Nanobody variants against an integration host factor-like protein

A glutamate stands out from a helix at this site, its negative charge right beside a patch of leucines. It belongs to our target, an integration host factor-like helix-two turn-helix domain-containing protein from Streptomycetaceae. Every structure and binding outcome here is predicted by a model, and none is measured.

The target: MALPALTAEVRAEAVKKAAAVRKERGEILAQLKDGKVSLKEVLEREGTVVGKVYVRRLLESMPGIGKVRAAQLLDELEISESRRVQGLGARQKERLLELFTPAA

The starting nanobody: QVQLVESGGGMVQPGGSLRLSCAASGFSFGFYYMSWVRRAPGKGPEWVSDIQAFYGYTYYADSVKGRFTISRDNAKNTLYLQMNSLKPEDTALYYCVKQKLGSRREFDSWGQGTQVTVSS

Here is the predicted structure of the unmutated complex.
């Protein structure tokens, strides 16, 4: 059975879903910036809302971290400027959590 | 190259106070957990306190809690330890220590230490 053909209706639905994802992503990152959610909570989210975010943008969304500090941190962690959250390994996520999460 | 230079040690009577300083250079101080570790005569190293330089999260060993306060000045890349109500048991060489980035309590750079002696 062939894949469904793209119609104007199917394309319009895809655009609407993409806009909803972008809105949810912005809201989550704003909550992170405001300290209303933790980095752990953000990284535990499944799917592409967080997964497709550039790691640099995620770092820029940490409280008190701007573009200069985020770039310095990427360099010291040896994470590419093009890296997305979904491309982080378990050790890299652990290192980020250790940096930004209060110790028990 | 990472450099950690401690100062502020000395001799003090029991009940007295001292403030240790550690001047840091050669790394981006504000991303790191910094520690004070001490070594008493004839004993191994004992962790004293941590601070996460950027957000200011702090931790203390039970033996010093309530008496010691760790702090930092990120503009000066300087770590501090305010030591109050000092006891003879606090006599030790105090080291400023940098933790490995993103790896808590993995110590990767040590200063040469500053001596604190608490005696009558």
């Amino acid at each position: 059975m062939a894949l469904p053909a793209l119609t104007a209706e199917v394309r319009a639905e895809a655009v609407k879903k993409a806009a909803a994802v972008r809105k949810e992503r912005g809201e989550i990152l704003a909550q992170l910036k405001d300290g209303k959610v933790s980095l752990k909570e953000v990284l535990e989210r499944e799917g592409t809302v967080v997964g497709k975010v550039y790691v640099r943008r995620l770092l820029e969304s940490m409280p008190g971290i701007g573009k200069v500090r985020a770039a310095q941190l990427l360099d010291e962690l040896e994470i590419s400027e093009s890296r997305r959250v979904q491309g982080l390994g378990a050790r890299q996520k652990e290192r980020l959590l250790e940096l930004f999460t209060p110790a028990a | 190259q990472v450099q950690l230079v401690e100062s502020g040690g000395g001799m003090v009577q029991p009940g007295g106070s001292l403030r240790l300083s550690c001047a840091a250079s050669g790394f981006s101080f504000g991303f790191y957990y910094m520690s004070w570790v001490r070594r008493a005569p004839g004993k191994g190293p004992e962790w004293v306190s941590d601070i996460q330089a950027f957000y200011g999260y702090t931790y203390y060993a039970d033996s010093v809690k309530g008496r010691f306060t760790i702090s930092r000045d990120n503009a000066k890349n300087t770590l501090y330890l305010q030591m109050n109500s000092l006891k003879p048991e606090d006599t030790a060489l105090y080291y400023c220590v940098k933790q490995k980035l993103g790896s808590r309590r993995e110590f990767d750079s040590w200063g040469q230490g500053t001596q604190v002696t608490v005696s009558s």

Numbering runs sequentially along each chain, without an antibody scheme. The binder's CDR1 meets the target helix carrying that glutamate, E76, while CDR2 reaches the loop around target P63 and the tail, and CDR3 lies by target L77 and L99. Each variant is made from, and compared with, the best design so far, the incumbent. Residues are the binder's unless assigned to the target.

1. We begin with F31I in CDR1, where the phenylalanine rests against target R69, Q72, L73 and E76. The predicted effect on affinity is beneficial, and this variant becomes the incumbent. Isoleucine keeps all but target R69, and F54 gains target L73 and F100. Perhaps the smaller side chain lets its neighbour settle in.

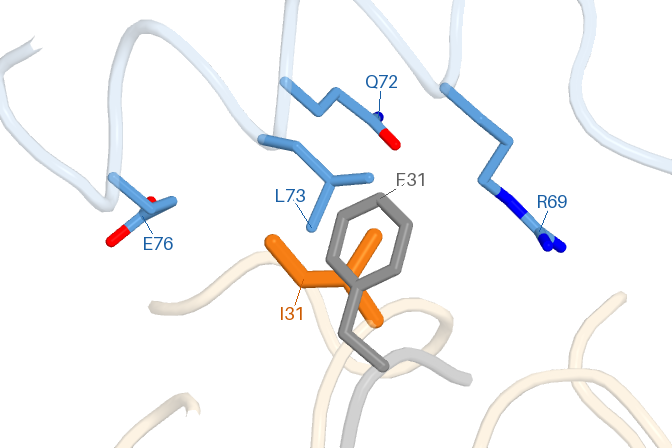
F31I beside target R69, Q72, L73 and E76, with the old side chain gray, the new one orange and target residues blue. The close-ups each come from a single predicted structure, whose polar contacts are dashed; the text goes by what most predictions agree on, which may be fewer bonds.

2. Y33H/Y57F replaces two tyrosines: Y33 hydrogen-bonds to the backbone of target E98 and L99, and Y57 touches target P102. The model suggests the pair may make binding far more potent, and both are carried forward. H33 touches target L99 without those bonds, and F57 stays on target P102. These contacts hardly explain the gain, and neither substitution can be credited alone.

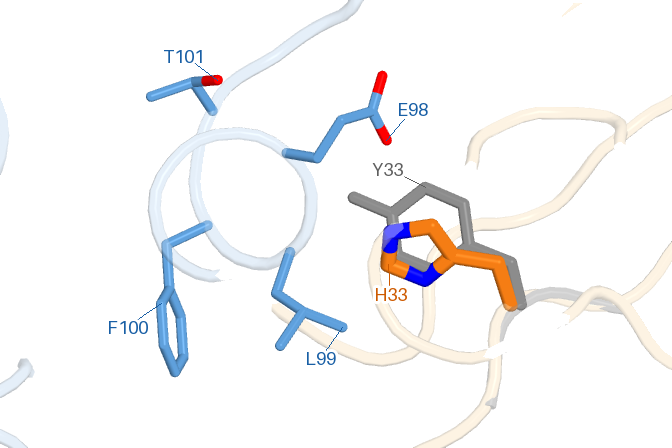
Y33H with target E98, L99, F100 and T101.

3. Next is Y32R/F54N. Y32 hydrogen-bonds to target E76, and F54 nestles among target I65, R69, L73 and F100. Under these substitutions, predicted affinity goes down sharply. The binder can no longer be placed reliably. Losing a ring from a hydrophobic patch is a plausible cause, though either change could be responsible.

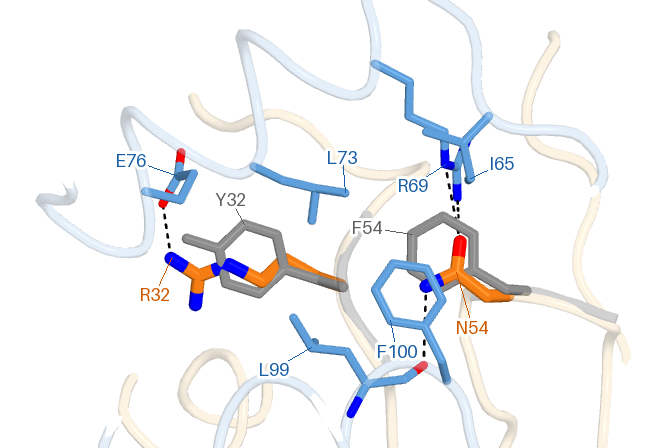
Y32R/F54N with target I65, R69, L73, E76 and F100.

4. G30Q/G102I replaces two glycines. The backbone of G30 bonds to target R69, while G102 grazes target R95, E98 and L99. In the presence of this pair, modelled binding appears diminished. Q30 adds a hydrogen bond to target Q72 and I102 reaches target L77 and R95, but L101 loses its backbone bond to target R95. The added bulk may displace CDR3.

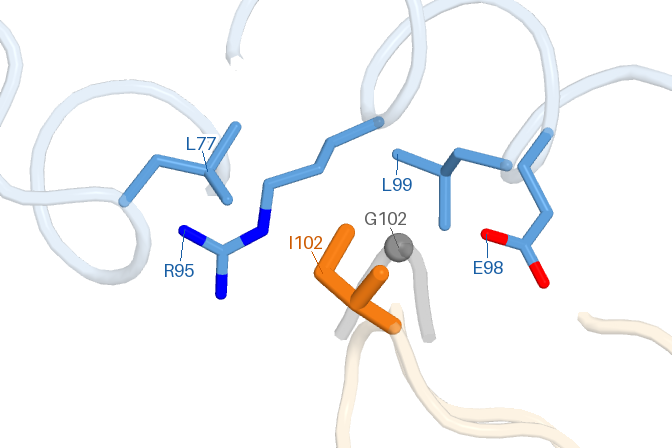
G102I with target L77, R95, E98 and L99.

5. Y32W enlarges the residue that hydrogen-bonds to target E76. With it, computed binding comes out weaker than the incumbent's. Tryptophan touches the glutamate without bonding to it, which suggests that the tyrosine's hydroxyl matters.

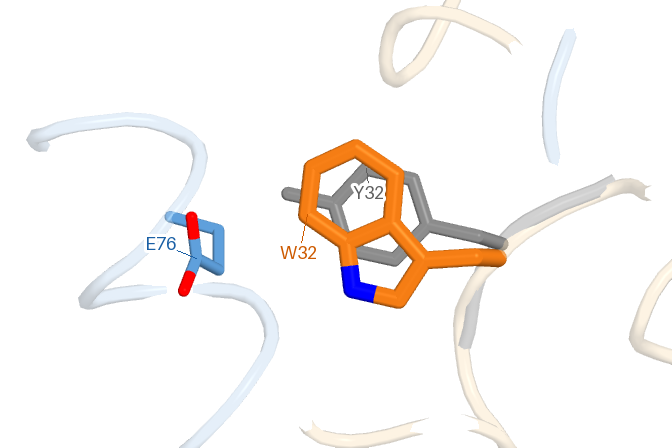
Y32W with target E76.

6. Now we evaluate I31D, at a residue currently touching target R69, Q72, L73 and E76. The result is predicted to be a looser binder. Aspartate forms a salt bridge with target R69 but sits close to the like charge of target E76, which loses its bond to Y32. Repulsion and lost hydrophobic contact probably outweigh the bridge.

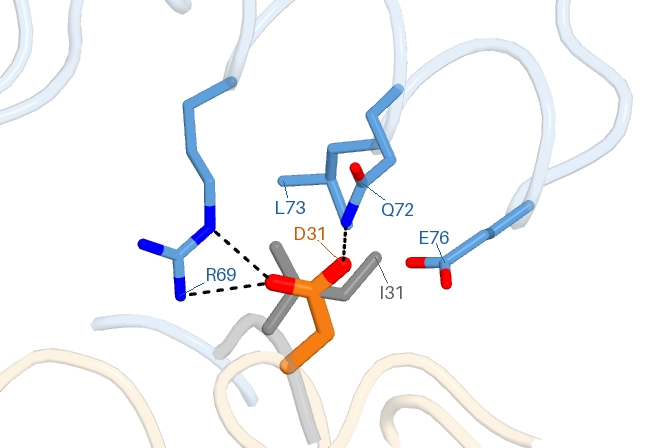
I31D with target R69, Q72, L73 and E76.

7. Y55G/F57R alters CDR2. Y55 lies against target P63 and F100 and bonds to that proline's backbone, while F57 touches target P102. The expected effect on affinity is severely detrimental. Glycine makes no lasting contact, although arginine still reaches target P102. Losing either ring could account for the decline.

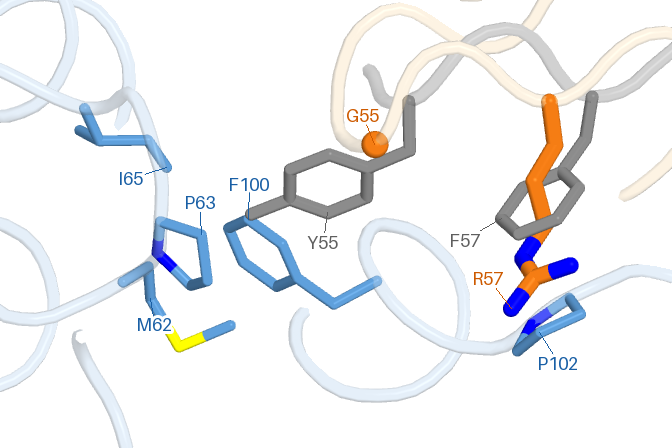
Y55G/F57R with target P63, F100 and P102.

8. In S28K/H33A, the outgoing serine touches target Q72 and the histidine target L99. The pair is predicted to leave binding about equally potent, so the incumbent stays. Lysine forms salt bridges with target D75 and E76, while alanine has no steady partner. A gain and a loss may cancel, or both may be small.

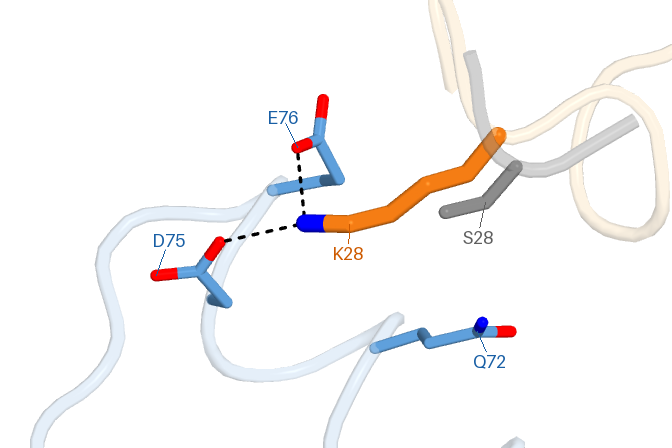
S28K with target Q72, D75 and E76.

9. F57P puts proline in place of the aromatic ring on target P102. Under this substitution, computed affinity falls steeply, and no trustworthy arrangement of the complex emerges. Proline restricts the backbone and lacks an amide hydrogen, so it may distort CDR2 as well.

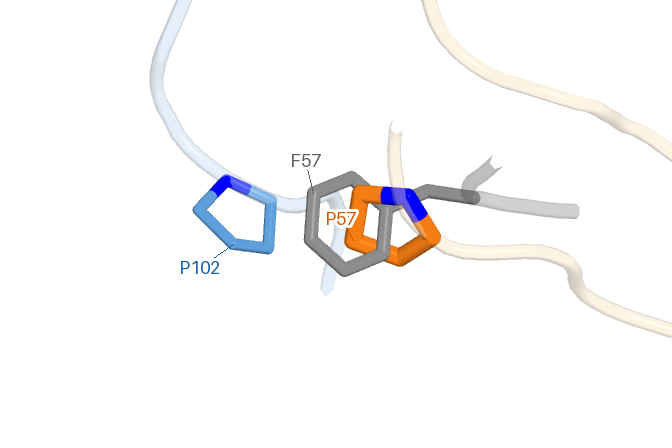
F57P with target P102.

10. F57L offers target P102 a leucine in place of the same phenylalanine. In its presence, predicted binding appears greatly diminished. Leucine keeps the contact, but Y55 loses its bond to the backbone of target P63. A flat aromatic face probably suits the proline better and helps position Y55.

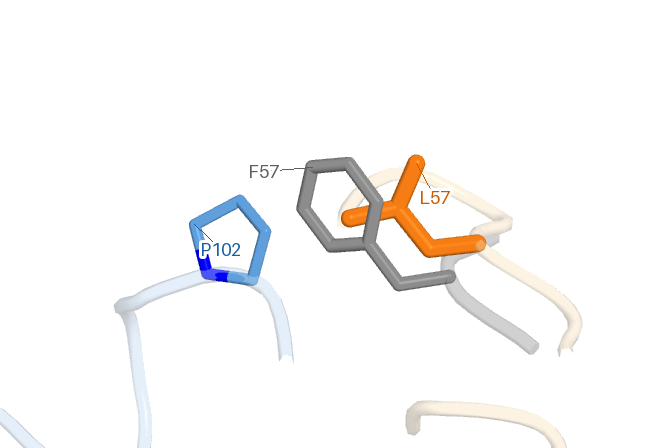
F57L with target P102.

11. G102W changes only the glycine that skims target R95, E98 and L99. With it, modelled binding comes out weaker. Tryptophan reaches target L77, R95 and L96, but L101 loses its backbone bond to target R95, and both L101 and H33 leave target L99. As with isoleucine here, bulk seems to buy new contacts at its neighbours' expense.

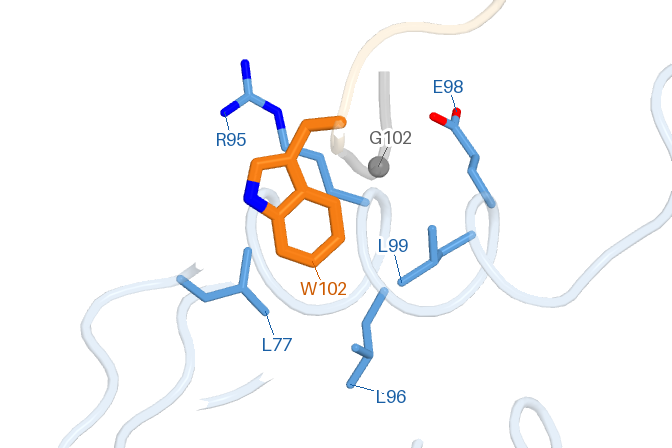
G102W with target L77, R95, L96 and L99.

12. We turn to Q52Y/Y55I. Q52 and Y55 hydrogen-bond to the target backbone at T101 and P63, respectively. The result is expected to be a much looser binder. Y52 keeps its position's bond, whereas I55 loses target P63 and retains only target F100. That points toward position 55, without isolating it.

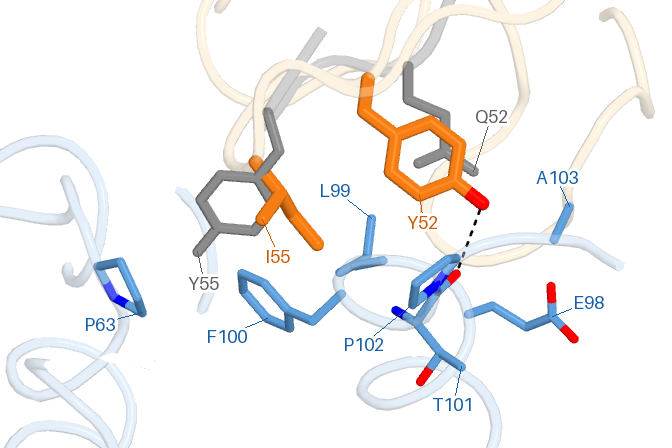
Q52Y/Y55I with target P63, F100, T101 and P102.

13. S28R lengthens the residue beside target Q72 and gives it a positive charge. No appreciable effect on affinity is expected, and the incumbent remains. Arginine forms salt bridges with target D75 and E76, as lysine did. Such pairs may only just repay the cost of shedding water and immobilizing a long side chain.

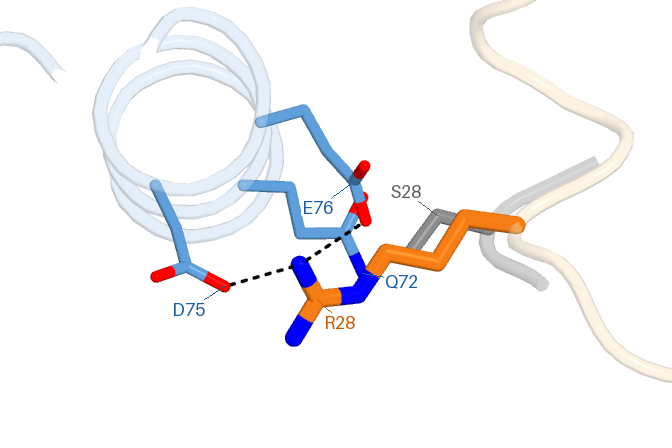
S28R with target Q72, D75 and E76.

14. S28I swaps that same serine, next to target Q72, for a branched hydrophobic residue. By prediction, it may render binding more potent, and it joins the incumbent. Isoleucine lies against target Q72 and E76, while I31 gives up target Q72. It plausibly covers the carbon portions of those side chains without the desolvation cost of a charge.

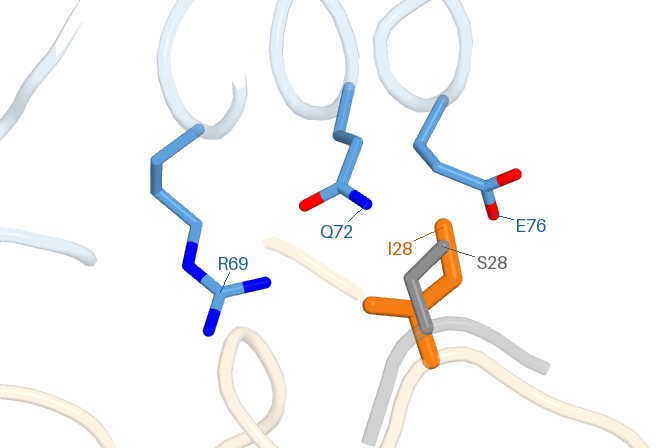
S28I with target R69, Q72 and E76.

15. L101R changes the CDR3 leucine that sits among target E76, L77 and L99 and bonds through its backbone to target R95. Under it, predicted affinity goes down heavily, and the binder's placement becomes uncertain. Despite the nearby glutamate, a charge probably fits poorly between the target's leucines.

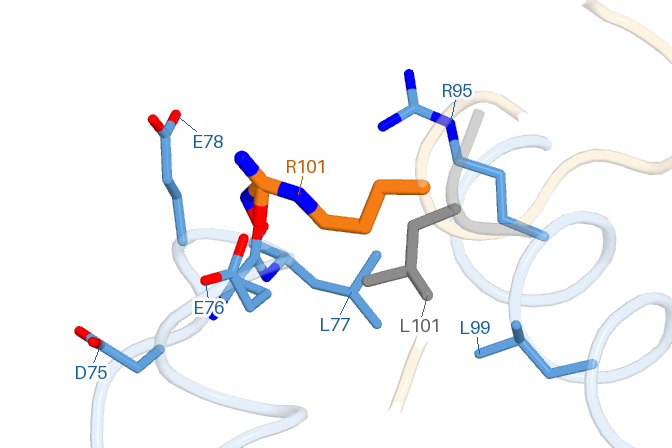
L101R with target E76, L77, R95 and L99.

16. Consider F54M/Y59W. F54 contacts target I65, R69, L73, L99 and F100, while Y59 touches target A103 and bonds to its backbone. With both substitutions present, computed binding appears much diminished. Methionine keeps only target L73 and F100, and tryptophan touches target A103 without the bond. Either loss could contribute.

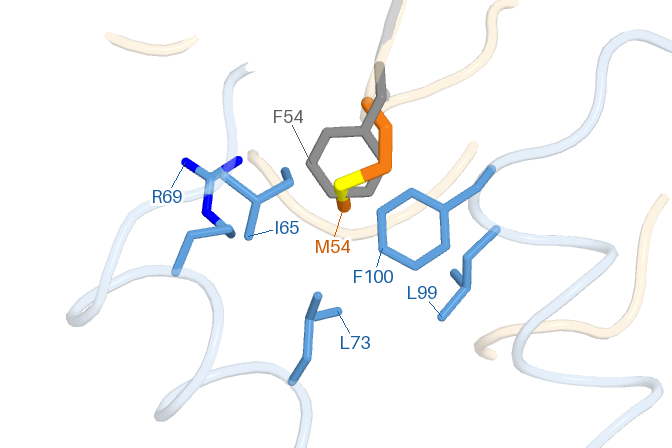
F54M with target I65, R69, L73, L99 and F100.

17. Y55S puts serine where tyrosine meets target F100 and bonds to the backbone of target P63. With it, predicted binding comes out weaker than the incumbent's. Serine merely brushes target P102, and Q52 loses its bond to target T101. The hydroxyl apparently needs the ring to carry it within reach.

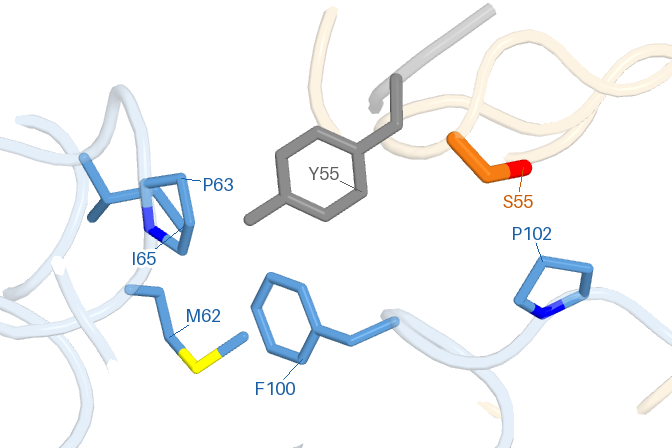
Y55S with target P63, F100 and P102.

The best design overall carries S28I/F31I/Y33H/Y57F. Its interface is modelled with confidence, and it is predicted to bind far better than the start.

Its sequence: QVQLVESGGGMVQPGGSLRLSCAASGFIFGIYHMSWVRRAPGKGPEWVSDIQAFYGFTYYADSVKGRFTISRDNAKNTLYLQMNSLKPEDTALYYCVKQKLGSRREFDSWGQGTQVTVSS

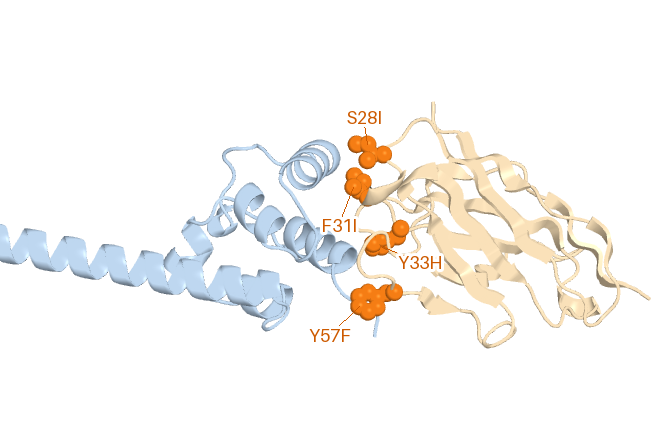
The whole final complex, with the target pale blue, the binder pale orange and side chains that differ from the start as orange spheres.

So what does this target want? Along its helix bearing Q72, L73 and E76, the predictions favor isoleucines at binder positions 28 and 31, with Y32 bonding to the glutamate. Its hydrophobic patch suits the binder's F54 and L101. Across its loop and tail, they favor tyrosine at binder position 55 and an aromatic ring at 57, best as phenylalanine together with H33. Q52 and Y59 add hydrogen bonds to the target backbone, though neither they nor F54 are varied alone.

The predictions discourage bulk at binder position 102, negative charge at 31, arginine at 101, tryptophan at 32, and losing the aromatic rings of CDR2. Salt bridges from position 28 bring no clear predicted gain, so judge any new contact together with what it costs.